# Mutating a Minibinder Against a Bacterial DUF6883 Protein

The starting design was a 63-residue minibinder that laid two helices against a bacterial DUF6883 domain-containing protein. All structures and binding outcomes described here were computed, and none has been tested by experiment.

Target sequence: MKIPEDAIIADDKLTKYLLIHRPEDDKSKFLGLAGFDVSCADSLRDELRALAARVDAVEDGVNSQGTYYLVRGAITGPNGRSLKVVTVWIHLQADGSYRFVTLKPDKSRQP

Starting binder: SREEQFQLEFLIVLLEDAIGAVEAAIAAAGPGSPEAKKLKKILKKIEKIWKKTDRKLDKLFNQ

Predicted starting complex, target first:
């Protein structure tokens, strides 16, 4: 199962959180390694959609609000560098929509 | 806990919907109006909660 192409990726998540420098837990520093900055929100959105379109979602769990999924893979930034990420998605019970929640560095190690 | 993680993930989506609704209300009121200024203060409060919620979620990911 793959996250649908019409899943909602909120602009504010990209422009006001992920790509904005913060004092702690600064995801913008991680994304910046691949050249993503606030001007690159559309590029980041496209990479997230492309990742979700090519990699099967793994069900992480379920509760009364919906079903939670993880999509692991690489996104390529404007400078040509790749970042390994875990992207988090929810399938909302209330309206049936799929929503991007957040991303984090994929710190898993392969032998 | 995993249920706490899922509750925070859901709360993130709700907060983003609220942010969008307040931004739409600011645009409808007209930038620079007294109503837009009041709504911008509310928006900053919601965004603060949103950022704290996401930080708490990151901490759970690192456990």
């Amino acid at each position: 199962m793959k996250i649908p192409e019409d899943a909602i990726i909120a602009d504010d998540k990209l422009t006001k959180y992920l790509l904005i420098h913060r004092p702690e837990d600064d995801k913008s520093k991680f994304l910046g390694l691949a050249g993503f900055d606030v001007s690159c929100a559309d590029s980041l959105r496209d990479e997230l959609r492309a990742l979700a379109a090519r990699v099967d979602a793994v069900e992480d769990g379920v509760n009364s609000q919906g079903t939670y999924y993880l999509v692991r893979g690489a996104i390529t930034g404007p400078n040509g560098r790749s970042l390994k990420v875990v992207t988090v998605w929810i399938h909302l019970q209330a309206d049936g929509s799929y929503r991007f929640v957040t991303l984090k560095p994929d710190k898993s190690r392969q032998p | 806990s995993r249920e706490e993680q899922f509750q925070l993930e859901f709360l993130i989506v709700l907060l983003e919907d609220a942010i969008g609704a307040v931004e739409a209300a600011i645009a409808a009121a007209g930038p620079g109006s007294p109503e837009a200024k009041k709504l911008k203060k509310i928006l900053k409060k919601i965004e603060k909660i949103w950022k704290k919620t996401d930080r708490k979620l990151d901490k759970l990911f690192n456990q």

Helix 1 crossed the target's strands, setting binder F6 against target Y68 and binder F10 against target I90 and L92. Helix 2 placed binder W50 and D54 on Y17 in a helical part of the target, and binder F61 reached back to the strands. Salt bridges tied the binder to target K13, K16, E24, K27, D60 and R99.

1. The first round changed F to H at position 6 in helix 1, where the phenyl ring lay against target D60, G61 and Y68. Were this mutation adopted, the prediction ran, the target would be held more weakly, so the starting design remained the baseline. Histidine kept those neighbors and hydrogen-bonded to D60, but binder R2 lost its bond to the D60 backbone and binder E47 its salt bridge to target K16. These indirect losses may have outweighed the new bond.

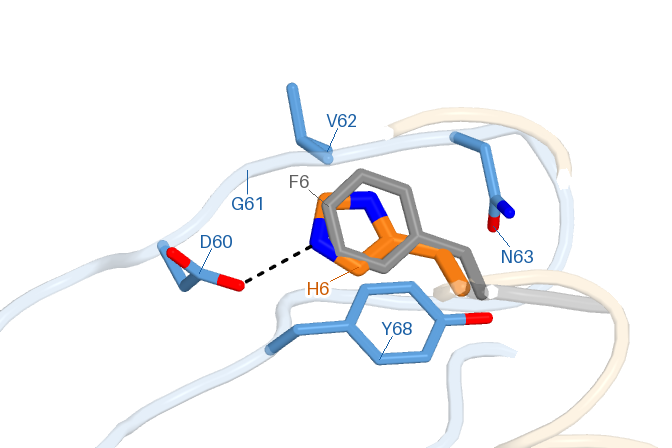
F to H at position 6, with the old side chain in gray, the new one in orange, and target residues including D60, G61 and Y68 in blue. Throughout, dashed lines are the polar contacts of just the one model drawn; some don't hold up in repeat predictions, and the text doesn't count them.

2. Near the end of helix 2, F was changed to Y at position 61, which rested on target T102 and K104. After this mutation, the binder was predicted to hold the target far more tightly than the baseline did, and Y61 was carried forward. Tyrosine kept the same partners, while contacts shifted elsewhere, with binder V13 replacing I12 against target V101. A hydroxyl plausibly suited the polar surroundings, but the contacts did not explain so large a gain.

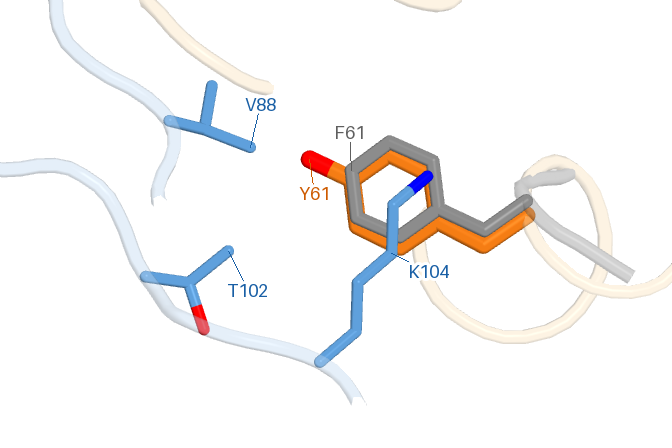
F to Y at position 61, beside target V88, T102 and K104.

3. This round paired F to H at position 6 with D to N at position 54 in helix 2. F6 lay on target D60, G61 and Y68, and D54 sat near the like charge of target D25. With both mutations, the computed affinity rose, and the pair entered the baseline. H6 hydrogen-bonded to target D60, while N54 bonded to target K13 and met Y17 through packing and a backbone hydrogen bond. Since H6 alone had been unfavorable, the likelier cause was the exchange of a repelled carboxylate for a neutral amide.

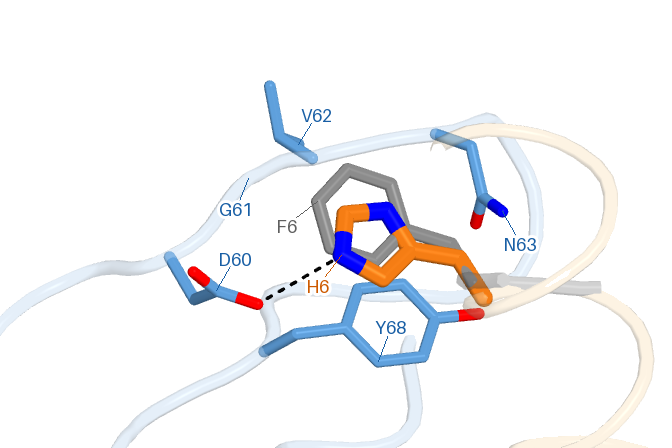
F to H at position 6, among target D60, G61, N63 and Y68.

4. In helix 2, W to D at position 50 was combined with K to W at position 51. W50 had covered target D12, K13, K16 and Y17, whereas K51 only grazed K16 and Y17. The predicted outcome relative to the baseline was a large loss, and neither mutation was kept. D50 made no lasting contact, and W51 settled on target Y17 and R22. A tryptophan one position along apparently could not replace the lost packing, although the two effects were not separated.

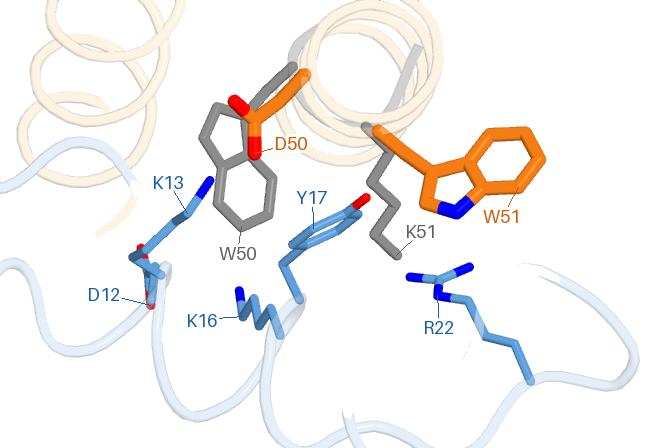
W to D at position 50 and K to W at position 51, with target D12, K13, K16, Y17 and R22.

5. In helix 1, I was changed to T at position 19, which only brushed target D12. With threonine in place, the target was expected to be held more weakly, so isoleucine stayed. T19 was just as peripheral, but binder E23 lost its salt bridge to target K16. Threonine favors helices less and may have unsettled the next turn.

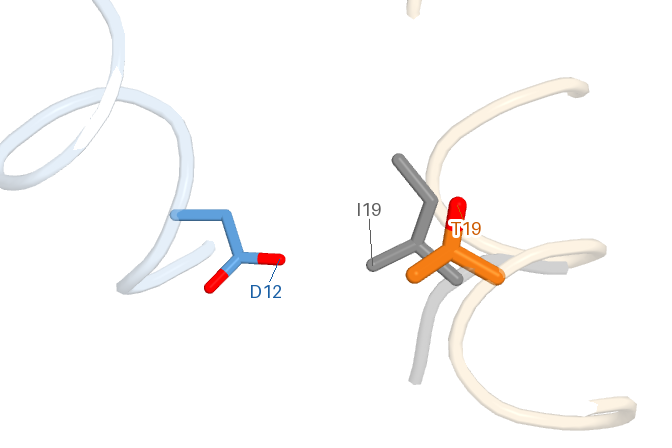
I to T at position 19, near target D12.

6. At the end of helix 2, N was changed to R at position 62, which scarcely reached target D25. Afterward the modeled binder held on about as tightly as the baseline, which was retained. Arginine lay against D25 and formed a salt bridge with it. At the edge of an interface, such a pair may only repay the cost of displacing water and fixing a flexible side chain.

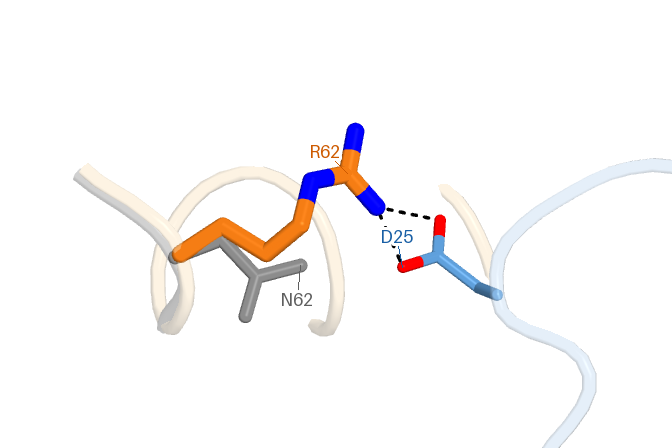
N to R at position 62, near target D25.

7. At the start of helix 1, R was changed to A at position 2. The arginine had formed a salt bridge with target D60 and a hydrogen bond to its backbone. With this mutation, predicted affinity stayed about where it was, and the baseline kept R2. Alanine had no stable contact with the target, suggesting that the arginine's bonds contributed little overall.

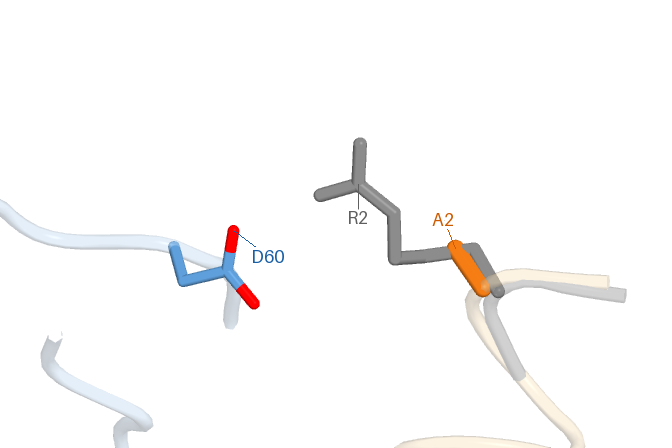
R to A at position 2, near target D60.

8. Next, H was changed to V at position 6, where histidine hydrogen-bonded to target D60 and lay over G61 and Y68. Against the baseline, the computed outcome was a loss, and valine was set aside. It touched only target Y68, and the backbone hydrogen bond to that residue was gone. A short, branched side chain probably could not cover the surface at the glycine as a flat ring did.

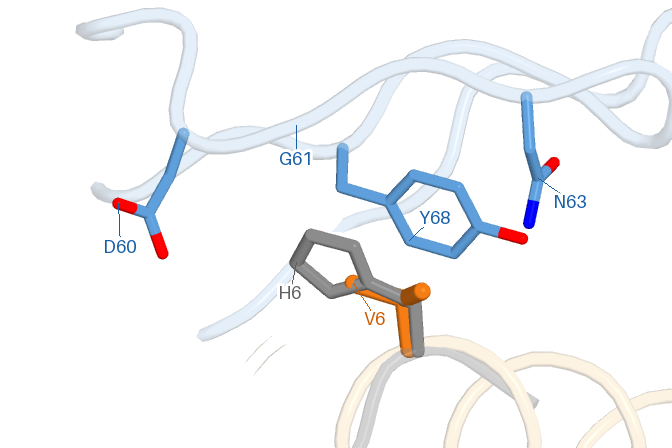
H to V at position 6, with target D60, G61, N63 and Y68.

9. Changing H to F at position 6 restored the original residue in place of the histidine that met target D60, G61 and Y68. Were it adopted, the target would be held about equally tightly according to the model, so H6 stayed. Phenylalanine packed against the same residues without the hydrogen bond to D60. Either ring thus seemed to serve in this background, which pointed to N54 as the source of the gain in round 3.

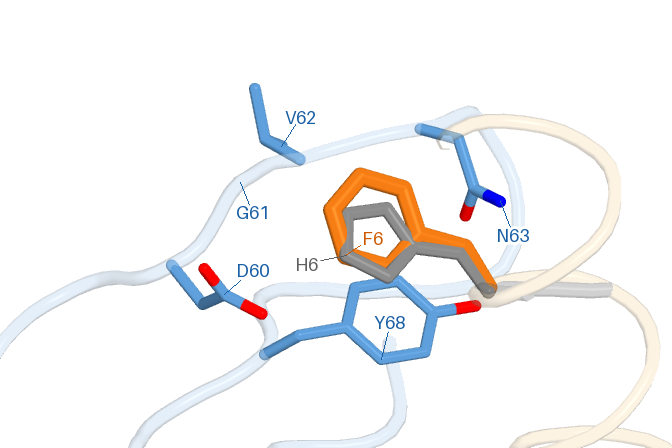
H to F at position 6, with target D60, G61, N63 and Y68.

10. In helix 1, F was changed to D at position 10, whose ring sat against target Q65, I90 and L92. After this mutation, the binder was predicted to hold on more loosely than the baseline, and F10 was retained. Aspartate still touched Q65 and I90 but not L92, and binder E9 came away from target Y68. A small, charged group was probably a poor match for this largely hydrophobic patch.

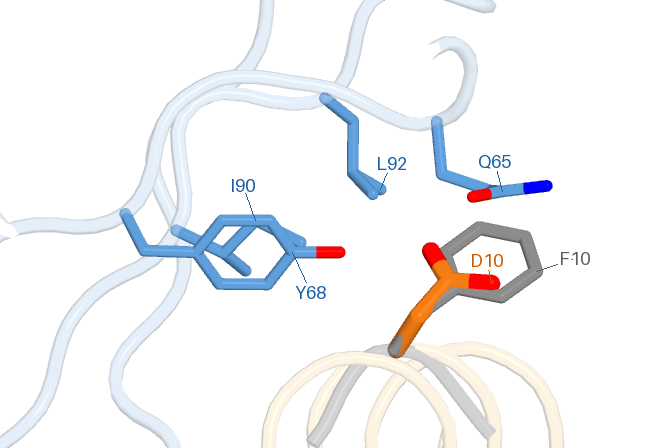
F to D at position 10, facing target Q65, Y68, I90 and L92.

11. This round changed N to W at position 54, where asparagine hydrogen-bonded to target K13 and nestled against Y17. With tryptophan, the modeled affinity fell sharply, and the baseline stood. W54 contacted target Y17 and T102 but lacked the asparagine's hydrogen bonds, and binder W50 lost its packing on target D12 and K13. The bulky ring likely both removed polar interactions and displaced its neighbor.

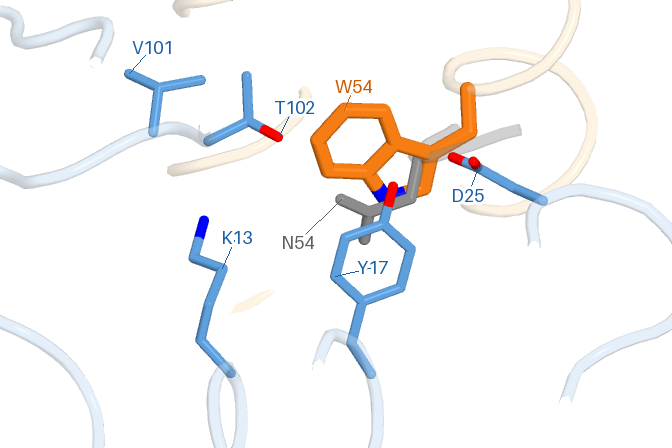
N to W at position 54, among target K13, Y17, D25 and T102.

12. Changing R to V at position 2 again removed the arginine that bonded to target D60. The predicted outcome, compared with the baseline, was a wash, and R2 remained. Like alanine, valine found no steady partner, supporting the inference that this position mattered little.

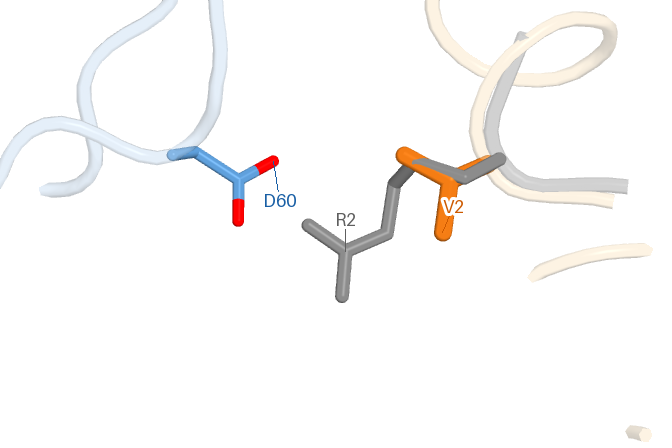
R to V at position 2, near target D60.

13. Next, I was changed to H at position 19, at the fringe of target D12. Had histidine been adopted, the expected hold on the target would have been weaker, so it was dropped. H19 hardly touched D12, and the bridge from binder E23 to target K16 disappeared, as it had with threonine. Polar residues here may have acted indirectly, by disturbing this stretch of helix.

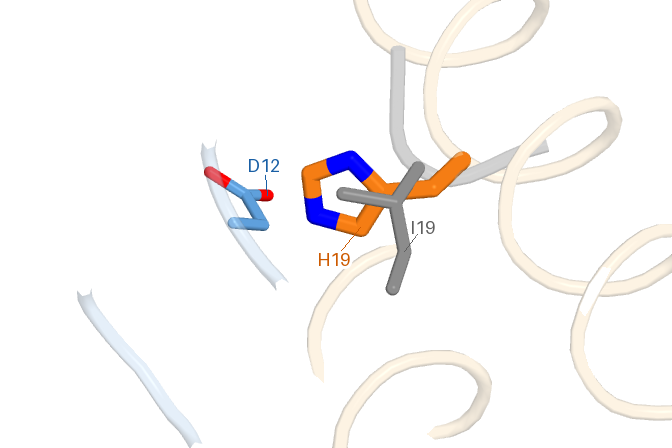
I to H at position 19, near target D12.

14. This round combined I to L at position 19 with R to E at position 55 in helix 2. I19 had skimmed target D12, and R55 had pressed against the like charge of target R22. After these mutations, the binder was predicted to hold the target more tightly than the baseline did, and both were carried forward. Leucine packed against D12, and glutamate formed a salt bridge with R22. Turning repulsion into attraction was a plausible cause, as was the closer fit of a helix-favoring leucine, but neither mutation was tested alone.

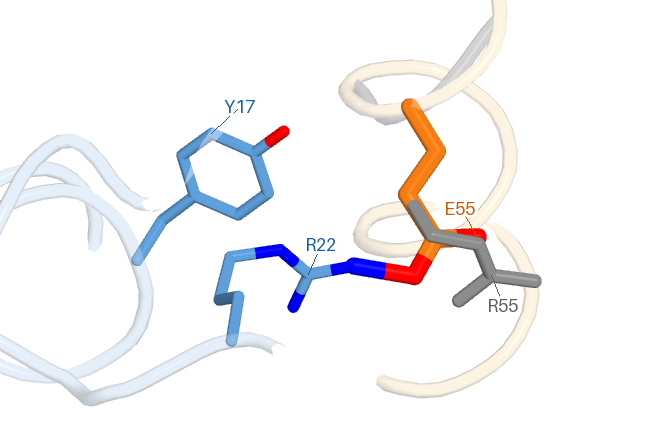
R to E at position 55, beside target Y17 and R22.

15. Here I to F at position 12 in helix 1 accompanied N to L at position 54. I12 had lightly touched target K13 and V101, while N54 bonded to K13 and rested on Y17. With the pair, computed affinity fell steeply, and both were discarded. F12 packed against target K13, Y17 and V101, while L54 kept Y17 but lost the hydrogen bond. Binder E47 also lost its bridge to target K16. Crowding at position 12, the missing amide at position 54, or both could have been responsible.

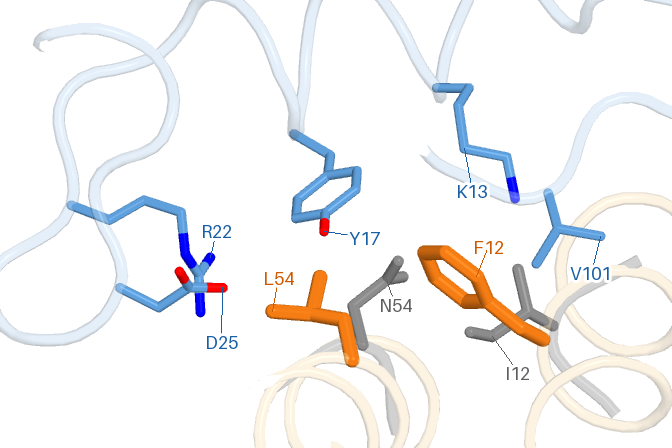
I to F at position 12 and N to L at position 54, with target K13, Y17, D25 and V101.

16. In helix 2, W to Y at position 50 was joined by E to V at position 55. W50 had spanned target D12, K13, K16 and Y17, and E55 had paired with target R22. The modeled outcome against the baseline was a loss, and neither was adopted. Y50 only grazed the tryptophan's partners, and V55 made glancing contact with target Y17 and R22. Reduced packing and the broken salt bridge may each have contributed.

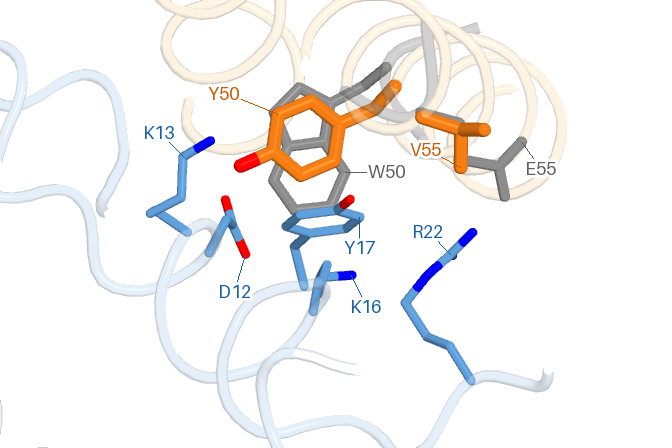
W to Y at position 50 and E to V at position 55, with target D12, K13, K16, Y17 and R22.

17. In helix 1, I was changed to W at position 12, which lay just within reach of target K13 and V101. Were this mutation adopted, the target would be held far more weakly by prediction, so I12 stayed. Tryptophan lodged against target Y17, V101 and T102, but binder Q5 lost its hydrogen bond to target D60 and binder E9 its contact with target V88. The ring may have wedged helix 1 out of position, consistent with the possible crowding in round 15.

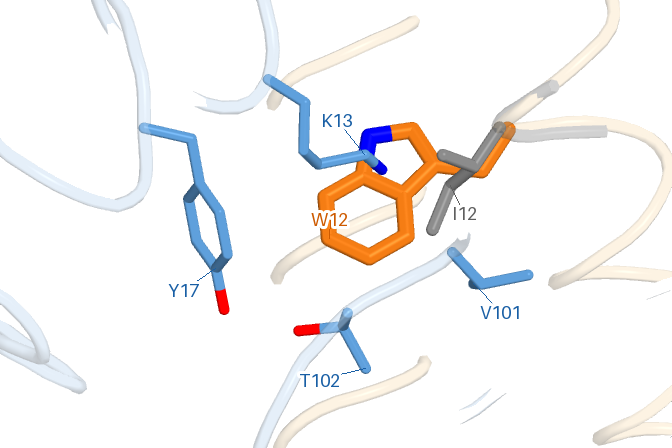
I to W at position 12, among target K13, Y17, V101 and T102.

The best design overall came from round 14 and was predicted to bind far better than the start, with a confidently modeled interface. It carried F to H at position 6, I to L at position 19, D to N at position 54, R to E at position 55 and F to Y at position 61.

Final binder: SREEQHQLEFLIVLLEDALGAVEAAIAAAGPGSPEAKKLKKILKKIEKIWKKTNEKLDKLYNQ

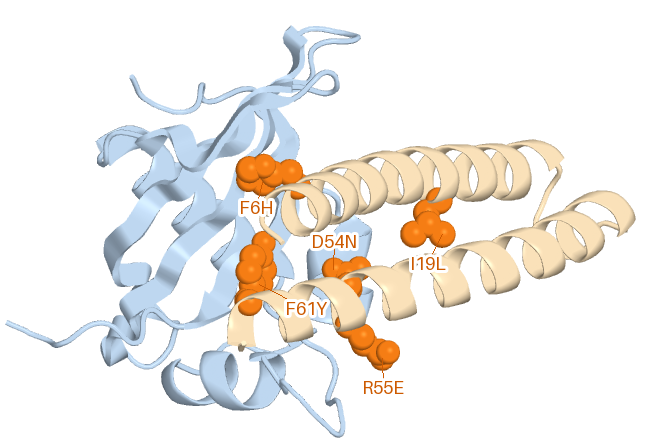
The final complex, with the target in pale blue, the binder in pale orange, and side chains that differ from the start as orange spheres.

Along the target's strands, the predictions favored a flat ring, H or F, at binder position 6 over target G61 and Y68, and a hydrophobic ring at position 10 against target I90 and L92. Tyrosine at position 61, beside target T102 and K104, gave the clearest single gain. Around target K13 and Y17, they favored a broad tryptophan at position 50, though it was varied only in paired mutations, and a small, neutral, hydrogen-bonding asparagine at position 54. Leucine at position 19 and glutamate at position 55, the latter facing target R22, were favored together.

The predictions argued against bulky rings at binder positions 12 and 54, valine at 6, aspartate at 10, polar residues at 19, and probably like charges at 54 and 55 facing target D25 and R22. Salt bridges from the binder's ends, at positions 2 and 62, made little difference to predicted binding.